Student: The target is tetratricopeptide repeat protein 38 from Clupeocephala: MIASSFRDCQAWKDEALPLSTSSNEASKLYDAILTQYVKWRNDETLGGIEGCISAIQTADPNFVMGHVISTGLELVATTSSPRLDERLASAVRRTVELASSQDISPREKLHVRAVELFSHGNCWFIFHALC

The starting nanobody, numbered sequentially along its chain, is: QVQLQESGGGLVQPGGSLRLSCAASGLISSILQAGWFRQAPGKEREFVAMIASGGYITDYADSVKGRFTISRDNGKNTVYLQMDSLKPEDTAVYYCAAQSLVRLRSGGIKLQPSWGQGTQVTVSS

The predicted pose of the binder on its target:
């Protein structure tokens, strides 16, 4: 269960920052991840950022930004040898495939490109641009 | 596993300067970014500044841009906040914070924040 104070799909659209999901729960979970990240405080009732990432996959397994965050954090965690992990390579491919099969916003396309570039050993600061 | 200790707070007149320090110890190699937050009485803790572990990426709250500068030493275990042109509105407890990346046994990834105890900055005539 996710608190009503987080932004649902319509709240994101009202700010001209639409998310490519029809799931209000996925939209609120995405907002909860950003809130915890920006405040540098985990919300343990939500299972922290990692719990929210898992919950997004249940709420909308096709939500591109859910995959962008999950894969991006994994890339940061394995920056020394990202090409050696076949699971990570598959996650990057899945993220790109989902983005290619959906009509996503220009902002979302940029985040997907950042994940793809990061997976090829590019600069970590691209991931921080999400904030 | 990361411990943070602030120093350098105090009382200063408007227009004055202070330099805060934050010394990190413990598993400092896990730190992705470090920074400063502040909390005035009766208000929520707010972001002030951050510096990424590489030292090249910084960010600031709009209210302090051009007046505050975050930096770190070559050893990468001390972070500084140079506060210039101080205003009464800057009065707050300043907290050093770090974000560490931790891999869980489950294989998942956790961002683990650490916080110092805070140092008081008072800007008053």
């Amino acid at each position: 269960m996710i608190a009503s104070s987080f932004r649902d799909c319509q709240a994101w659209k009202d700010e001209a920052l639409p998310l490519s999901t029809s799931s209000n729960e996925a939209s609120k979970l995405y907002d909860a991840i950003l809130t915890q990240y920006v405040k540098w405080r985990n919300d343990e009732t939500l299972g922290g950022i990692e719990g929210c990432i898992s919950a997004i996959q249940t709420a909308d397994p096709n939500f591109v930004m859910g995959h962008v965050i999950s894969t991006g954090l994994e890339l940061v965690a394995t920056t020394s040898s990202p090409r050696l992990d076949e699971r990570l390579a598959s996650a990057v491919r899945r993220t790109v495939e989902l983005a290619s099969s959906q009509d996503i916003s220009p902002r979302e396309k940029l985040h997907v490109r950042a994940v793809e570039l990061f997976s090829h050993g590019n600069c970590w600061f691209i991931f921080h641009a999400l904030c | 596993q990361v411990q943070l200790q602030e120093s350098g707070g105090g009382l200063v007149q408007p227009g004055g300067s202070l330099r805060l320090s934050c010394a990190a110890s413990g598993l400092i190699s896990s730190i992705l970014q470090a920074g400063w937050f502040r909390q005035a009485p009766g208000k929520e803790r707010e972001f002030v500044a951050m510096i990424a572990s590489g030292g090249y990426i910084t960010d600031y709250a709009d209210s302090v841009k051009g007046r505050f500068t975050i930096s770190r030493d070559n050893g990468k275990n001390t972070v500084y906040l140079q506060m210039d042109s101080l205003k009464p509105e800057d009065t707050a407890v300043y907290y050093c914070a770090a974000q560490s990346l931790v891999r869980l046994r489950s294989g998942g990834i956790k961002l683990q924040p650490s916080w110092g105890q805070g140092t008081q900055v008072t800007v008053s005539s």

Tutor: All structures and outcomes here are computed predictions, with no experiment behind them.

Student: What does the first round, G107Y+L111S, do to the binder?

Tutor: Predicted binding is far weaker. In CDR3, L111 lay against target Y37 and I49, while G107 had no lasting partner. The variant cannot be placed reliably. Serine probably sacrifices hydrophobic contact, though either swap could be responsible.

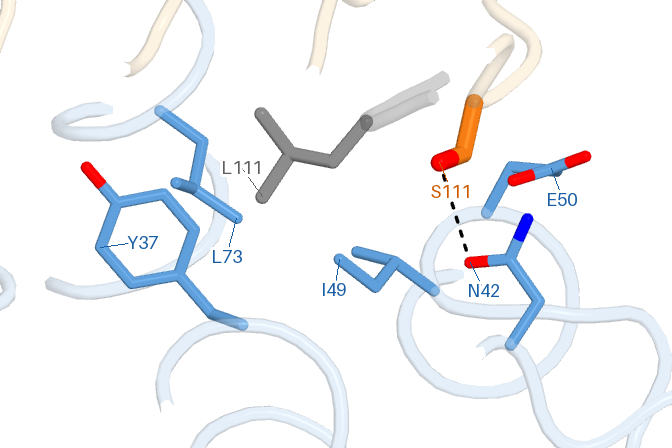
L111S is shown with the old side chain gray, the new one orange, and target residues including Y37 and I49 blue. Each close-up shows one of several predicted models, with close polar atoms joined by dashes; the text counts only contacts that most of the models share.

Student: What about G35H+G107A+L111F?

Tutor: It gives weaker predicted binding than the start, again without a dependable pose. Binder G35 only grazed target W40. Histidine there or phenylalanine at 111 might crowd the interface, but their effects cannot be separated.

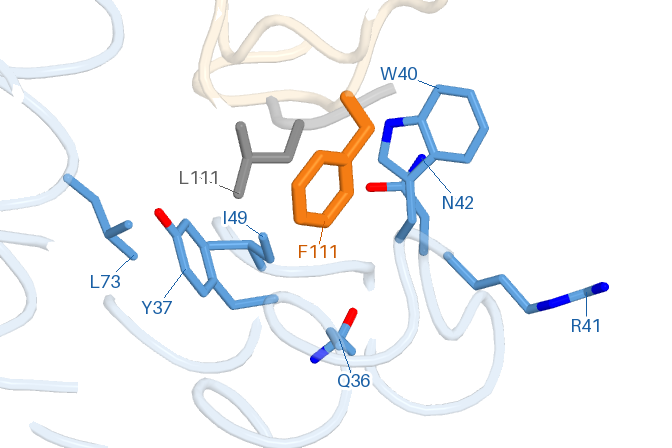
L111F is shown with target Y37, W40 and I49.

Student: And L32Y, in CDR1?

Tutor: Predicted binding hardly changes. Tyrosine keeps leucine's contact with target V76 and reaches Y37, which binder L111 stops touching. Gains and losses may cancel, and the start remains the current lead.

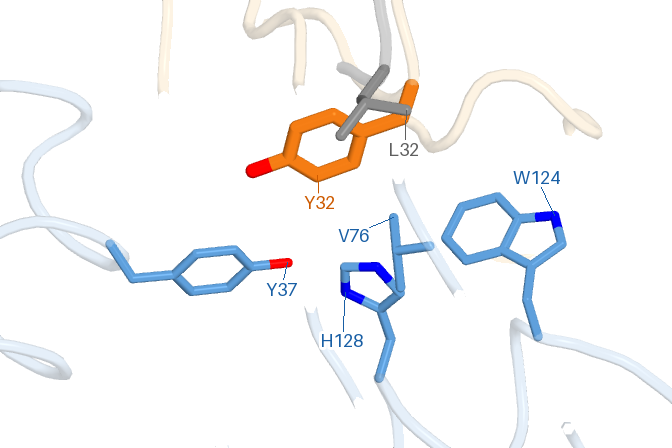
L32Y appears beside target Y37 and V76.

Student: How does R103N fare?

Tutor: This swap weakens predicted binding. The CDR3 arginine formed a salt bridge with target E74, which short, neutral asparagine cannot reproduce. No trustworthy pose emerges, but charge or reach seems to matter here.

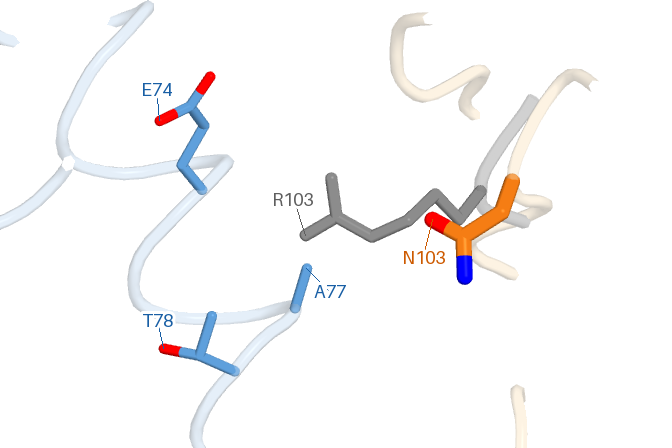
R103N appears with target E74 and A77.

Student: What comes of A34G+I57L+K110D?

Tutor: Predicted binding is about level, so none is kept. Binder position 34 still skims target W40, and CDR2 position 57 moves from target F125 to H128. D110 touches target E50, as lysine did, and hydrogen-bonds to the backbone of I49 and E50, perhaps offsetting charge repulsion.

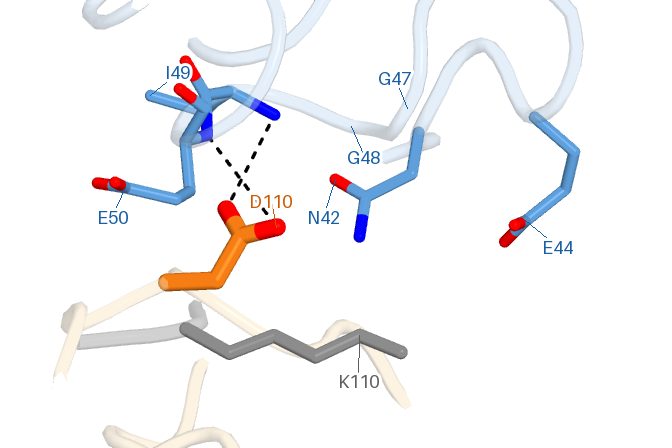
K110D is drawn with target I49 and E50.

Student: And G35S+L101I?

Tutor: Much weaker binding is predicted. L101 in CDR3 rested on target V76 and A77, and the variant's placement is uncertain. Isoleucine's branching may fit poorly, or binder position 35 may lack room for a side chain.

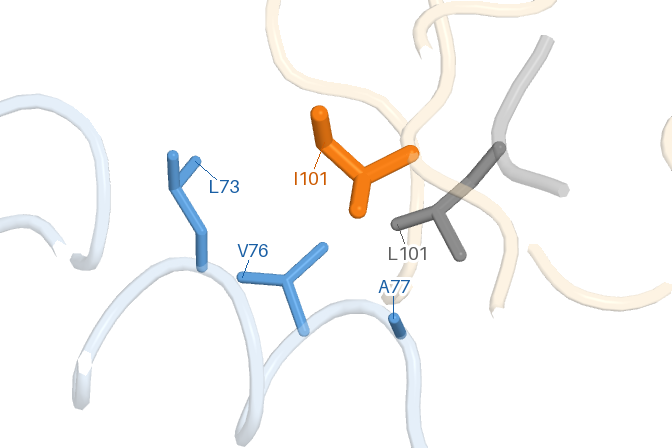
L101I is shown with target L73, V76 and A77.

Student: What happens with P113F?

Tutor: Predicted binding becomes far stronger, making this the current lead. Proline at this CDR3 position touched only target W40, whereas phenylalanine also reaches R41, N42 and I49. The broad ring probably fills space that proline left empty. Binder K110 also gains a salt bridge to target E50.

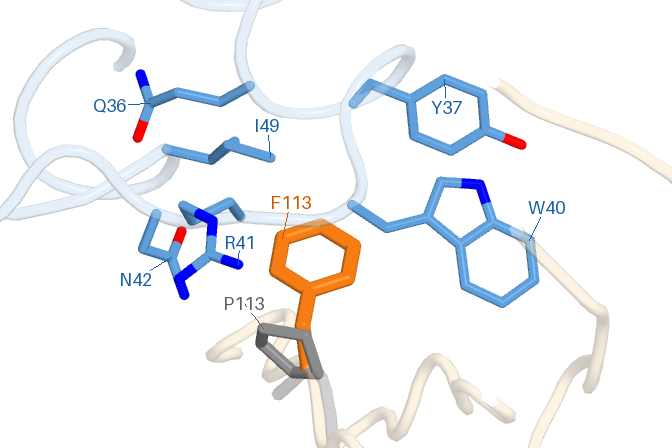
P113F appears among target W40, R41, N42 and I49.

Student: On that background, what does Q33E+I109P+F113L do?

Tutor: It makes predicted binding far weaker. Binder L113 loses target N42 and I49, and K110 loses its salt bridge. Binder P109 keeps isoleucine's partners, and E33 adds target H128. Losing the ring is a plausible cause, though this round does not isolate it.

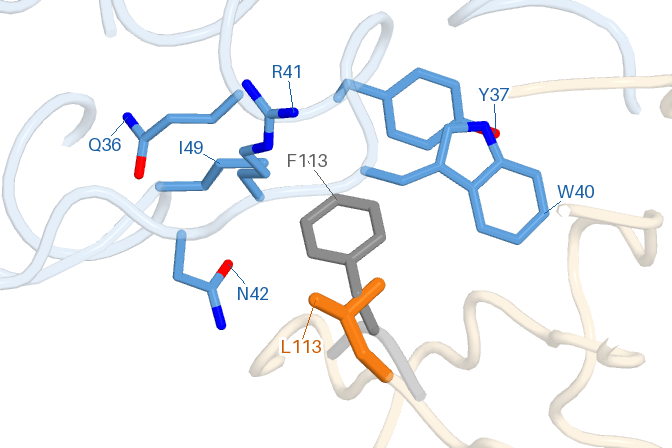
F113L is drawn with target W40, R41, N42 and I49.

Student: And K110H alone?

Tutor: There is no real change in predicted binding, so lysine stays. Histidine still lies against target E50 and replaces the salt bridge with a hydrogen bond, apparently an even trade.

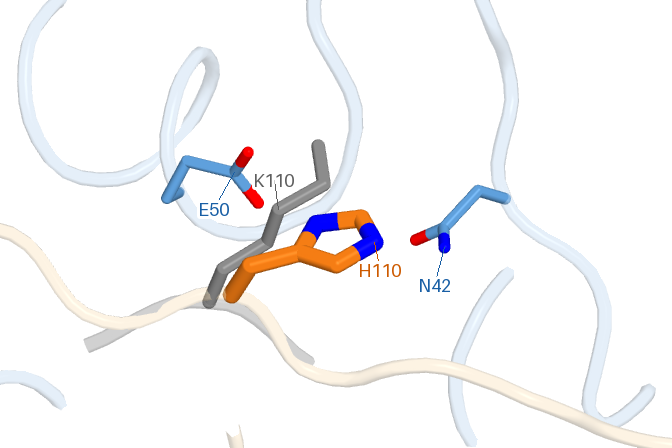
K110H appears beside target N42 and E50.

Student: What about G35T+R103V+I109D?

Tutor: Binding is predicted to be much weaker. V103 gives up the salt bridge to target E74. Binder I109 nestled against target L73, E74 and A77, whereas aspartate merely brushes E50 and A77. Both swaps make CDR3 more negative near acidic residues, which probably hurts. Binder T35 does settle against target W40, without rescuing the combination.

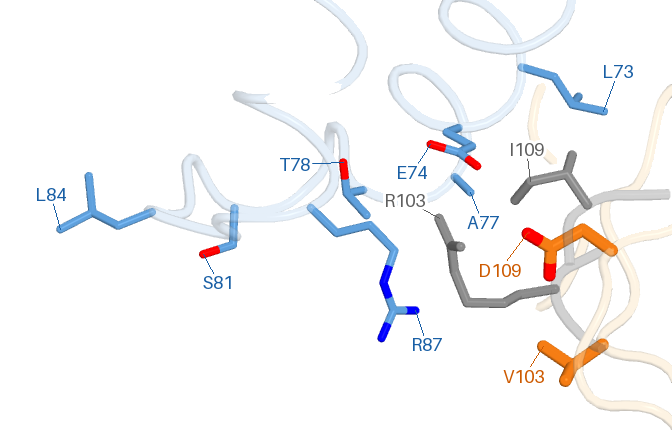
I109D+R103V is shown with target L73, E74 and A77.

Student: How does A34L turn out?

Tutor: Predicted binding stays much the same, and the swap is dropped. The pose shifts and some contacts are exchanged, but this CDR1 position still only grazes target W40, so extra bulk seems to offer little.

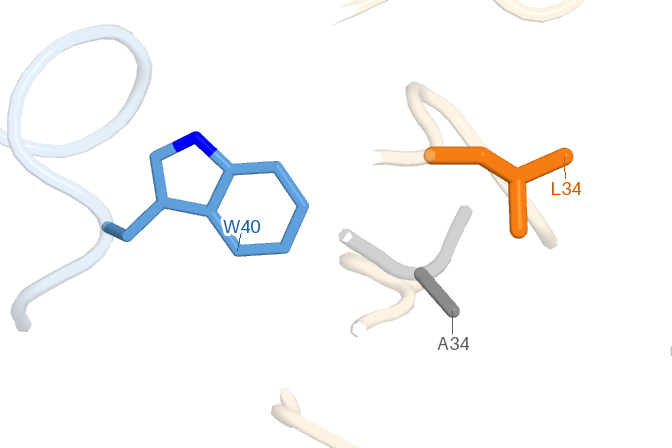
A34L is drawn with target W40.

Student: What follows from G108R+K110R?

Tutor: Stronger predicted binding, so both join F113 in the current lead. Where glycine had no stable contact, R108 leans on target E50 and hydrogen-bonds to S54. R110 keeps the salt bridge to target E50, adds one to E44 and hydrogen-bonds to N42. Long, positive side chains plausibly suit this acidic patch, though neither swap can take sole credit.

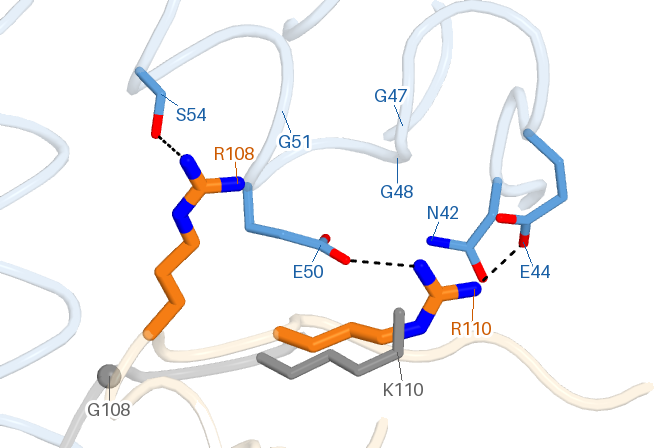
G108R+K110R appears with target N42, E44, E50 and S54.

Student: And A52M, in CDR2?

Tutor: It leaves predicted binding essentially unchanged. Methionine reaches target W124, where alanine had no regular partner, but an added contact need not bring a net gain. Alanine stays.

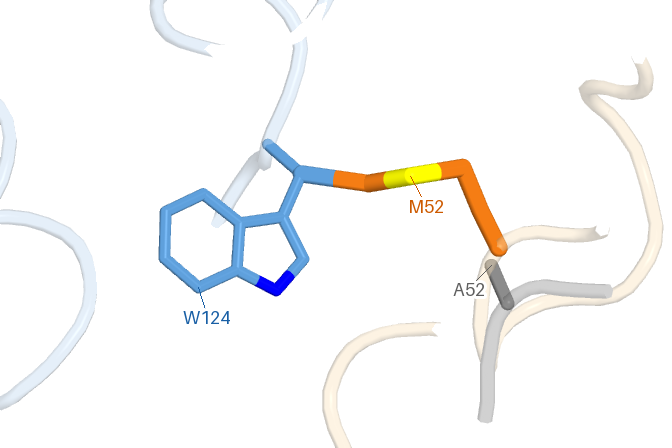
A52M is shown beside target W124.

Student: What does Q99Y+L101Y+Q112Y do?

Tutor: Predicted binding is weaker. In CDR3, position 99 leaves target W40 for Y37 and I49, position 101 loses target V76, and position 112 loses its hydrogen bond to target N42. The rings may be too bulky to preserve the loop's fit.

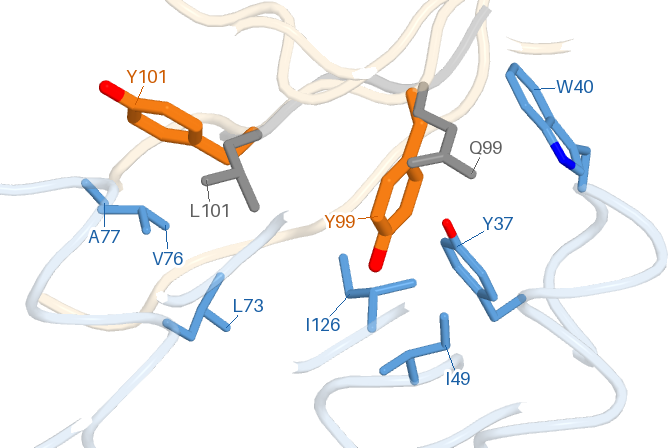
Q99Y+L101Y appears with target Y37, W40, V76 and A77.

Student: How about L101Q+I109L+F113Y?

Tutor: This round also weakens predicted binding. Binder Q101 loses target V76, while L109 keeps its partners and adds E74. Binder Y113 retains most ring contacts but loses target Q36 and a backbone hydrogen bond to N42. Added polarity at 101 or 113 may be the cost.

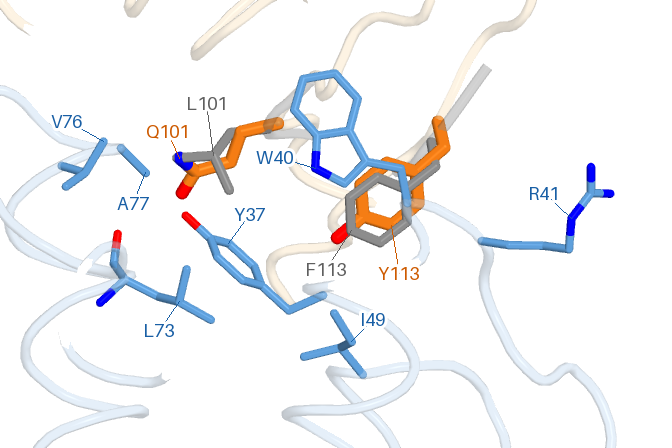
L101Q+F113Y is drawn with target W40, I49, V76 and A77.

Student: And L32K+L101P+L111I?

Tutor: Predicted binding comes out stronger, and all three enter the current lead. Binder K32 still touches target V76, and P101 keeps V76 and A77. I111 exchanges target I49 for L73, retaining Y37 and its backbone hydrogen bond to N42. Binder Q99 gains a hydrogen bond to target Y37. Proline may steady the loop, but the contacts do not reveal which swap helps.

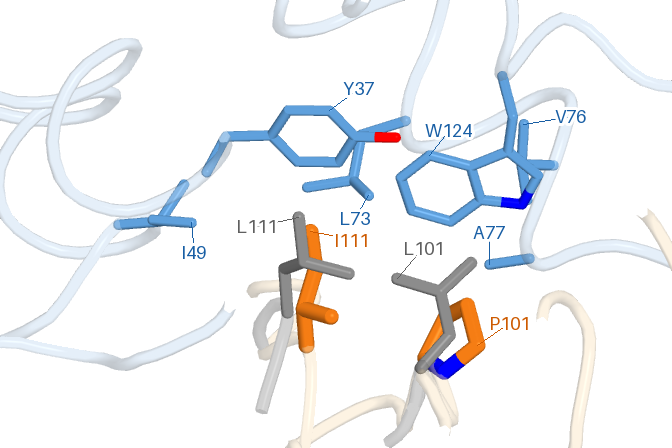
L101P+L111I appears with target Y37, I49, L73 and V76.

Student: What happens with F113D?

Tutor: Weaker binding is predicted, so phenylalanine stays. Aspartate still touches target W40 and hydrogen-bonds to N42, but loses R41 and I49. Those polar bonds apparently cannot replace the ring's broad surface.

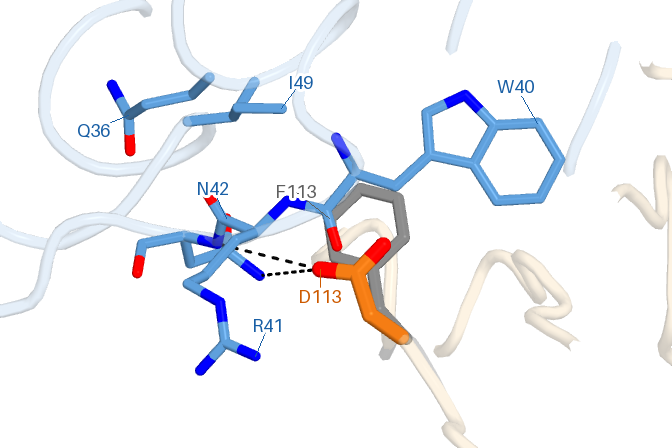
F113D is shown with target W40, R41, N42 and I49.

Student: Which design is best overall?

Tutor: The one carrying L32K+L101P+G108R+K110R+L111I+P113F, with far stronger predicted binding than the start and a confidently modelled interface.

Its sequence is: QVQLQESGGGLVQPGGSLRLSCAASGLISSIKQAGWFRQAPGKEREFVAMIASGGYITDYADSVKGRFTISRDNGKNTVYLQMDSLKPEDTAVYYCAAQSPVRLRSGRIRIQFSWGQGTQVTVSS

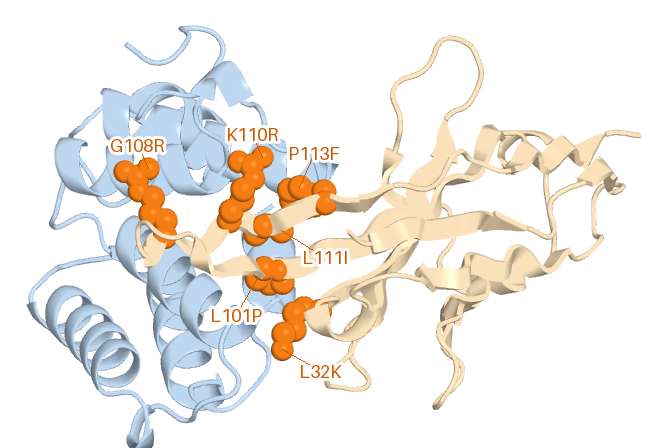
The whole complex shows the target pale blue, the binder pale orange and side chains changed from the start as orange spheres.

Student: So what does this target want from a binder?

Tutor: The predictions favor an interface led by CDR3, with target W40 surrounded by binder F37, M50, A97, Q99, F113 and W115. Phenylalanine at 113 has the clearest support, since it brings a large gain alone.

They also favor moderately sized nonpolar side chains at binder 101, 109 and 111, covering target Y37, L73, V76 and A77, although that evidence comes from combined swaps.

Near the target's acidic residues they favor arginine, at binder 103 for E74, and at 108 and 110 together for the patch around E44 and E50. Positive charge at 110 looks optional, since designs with histidine or aspartate there hold level with lysine.

The predictions argue against aspartate at binder 113 and against removing R103. More tentatively, they discourage bulky or polar residues at 101, aspartate at 109, and serine or phenylalanine at 111. Binder G35 seems safest left alone, as every design replacing it has weaker predicted binding, though always alongside other swaps.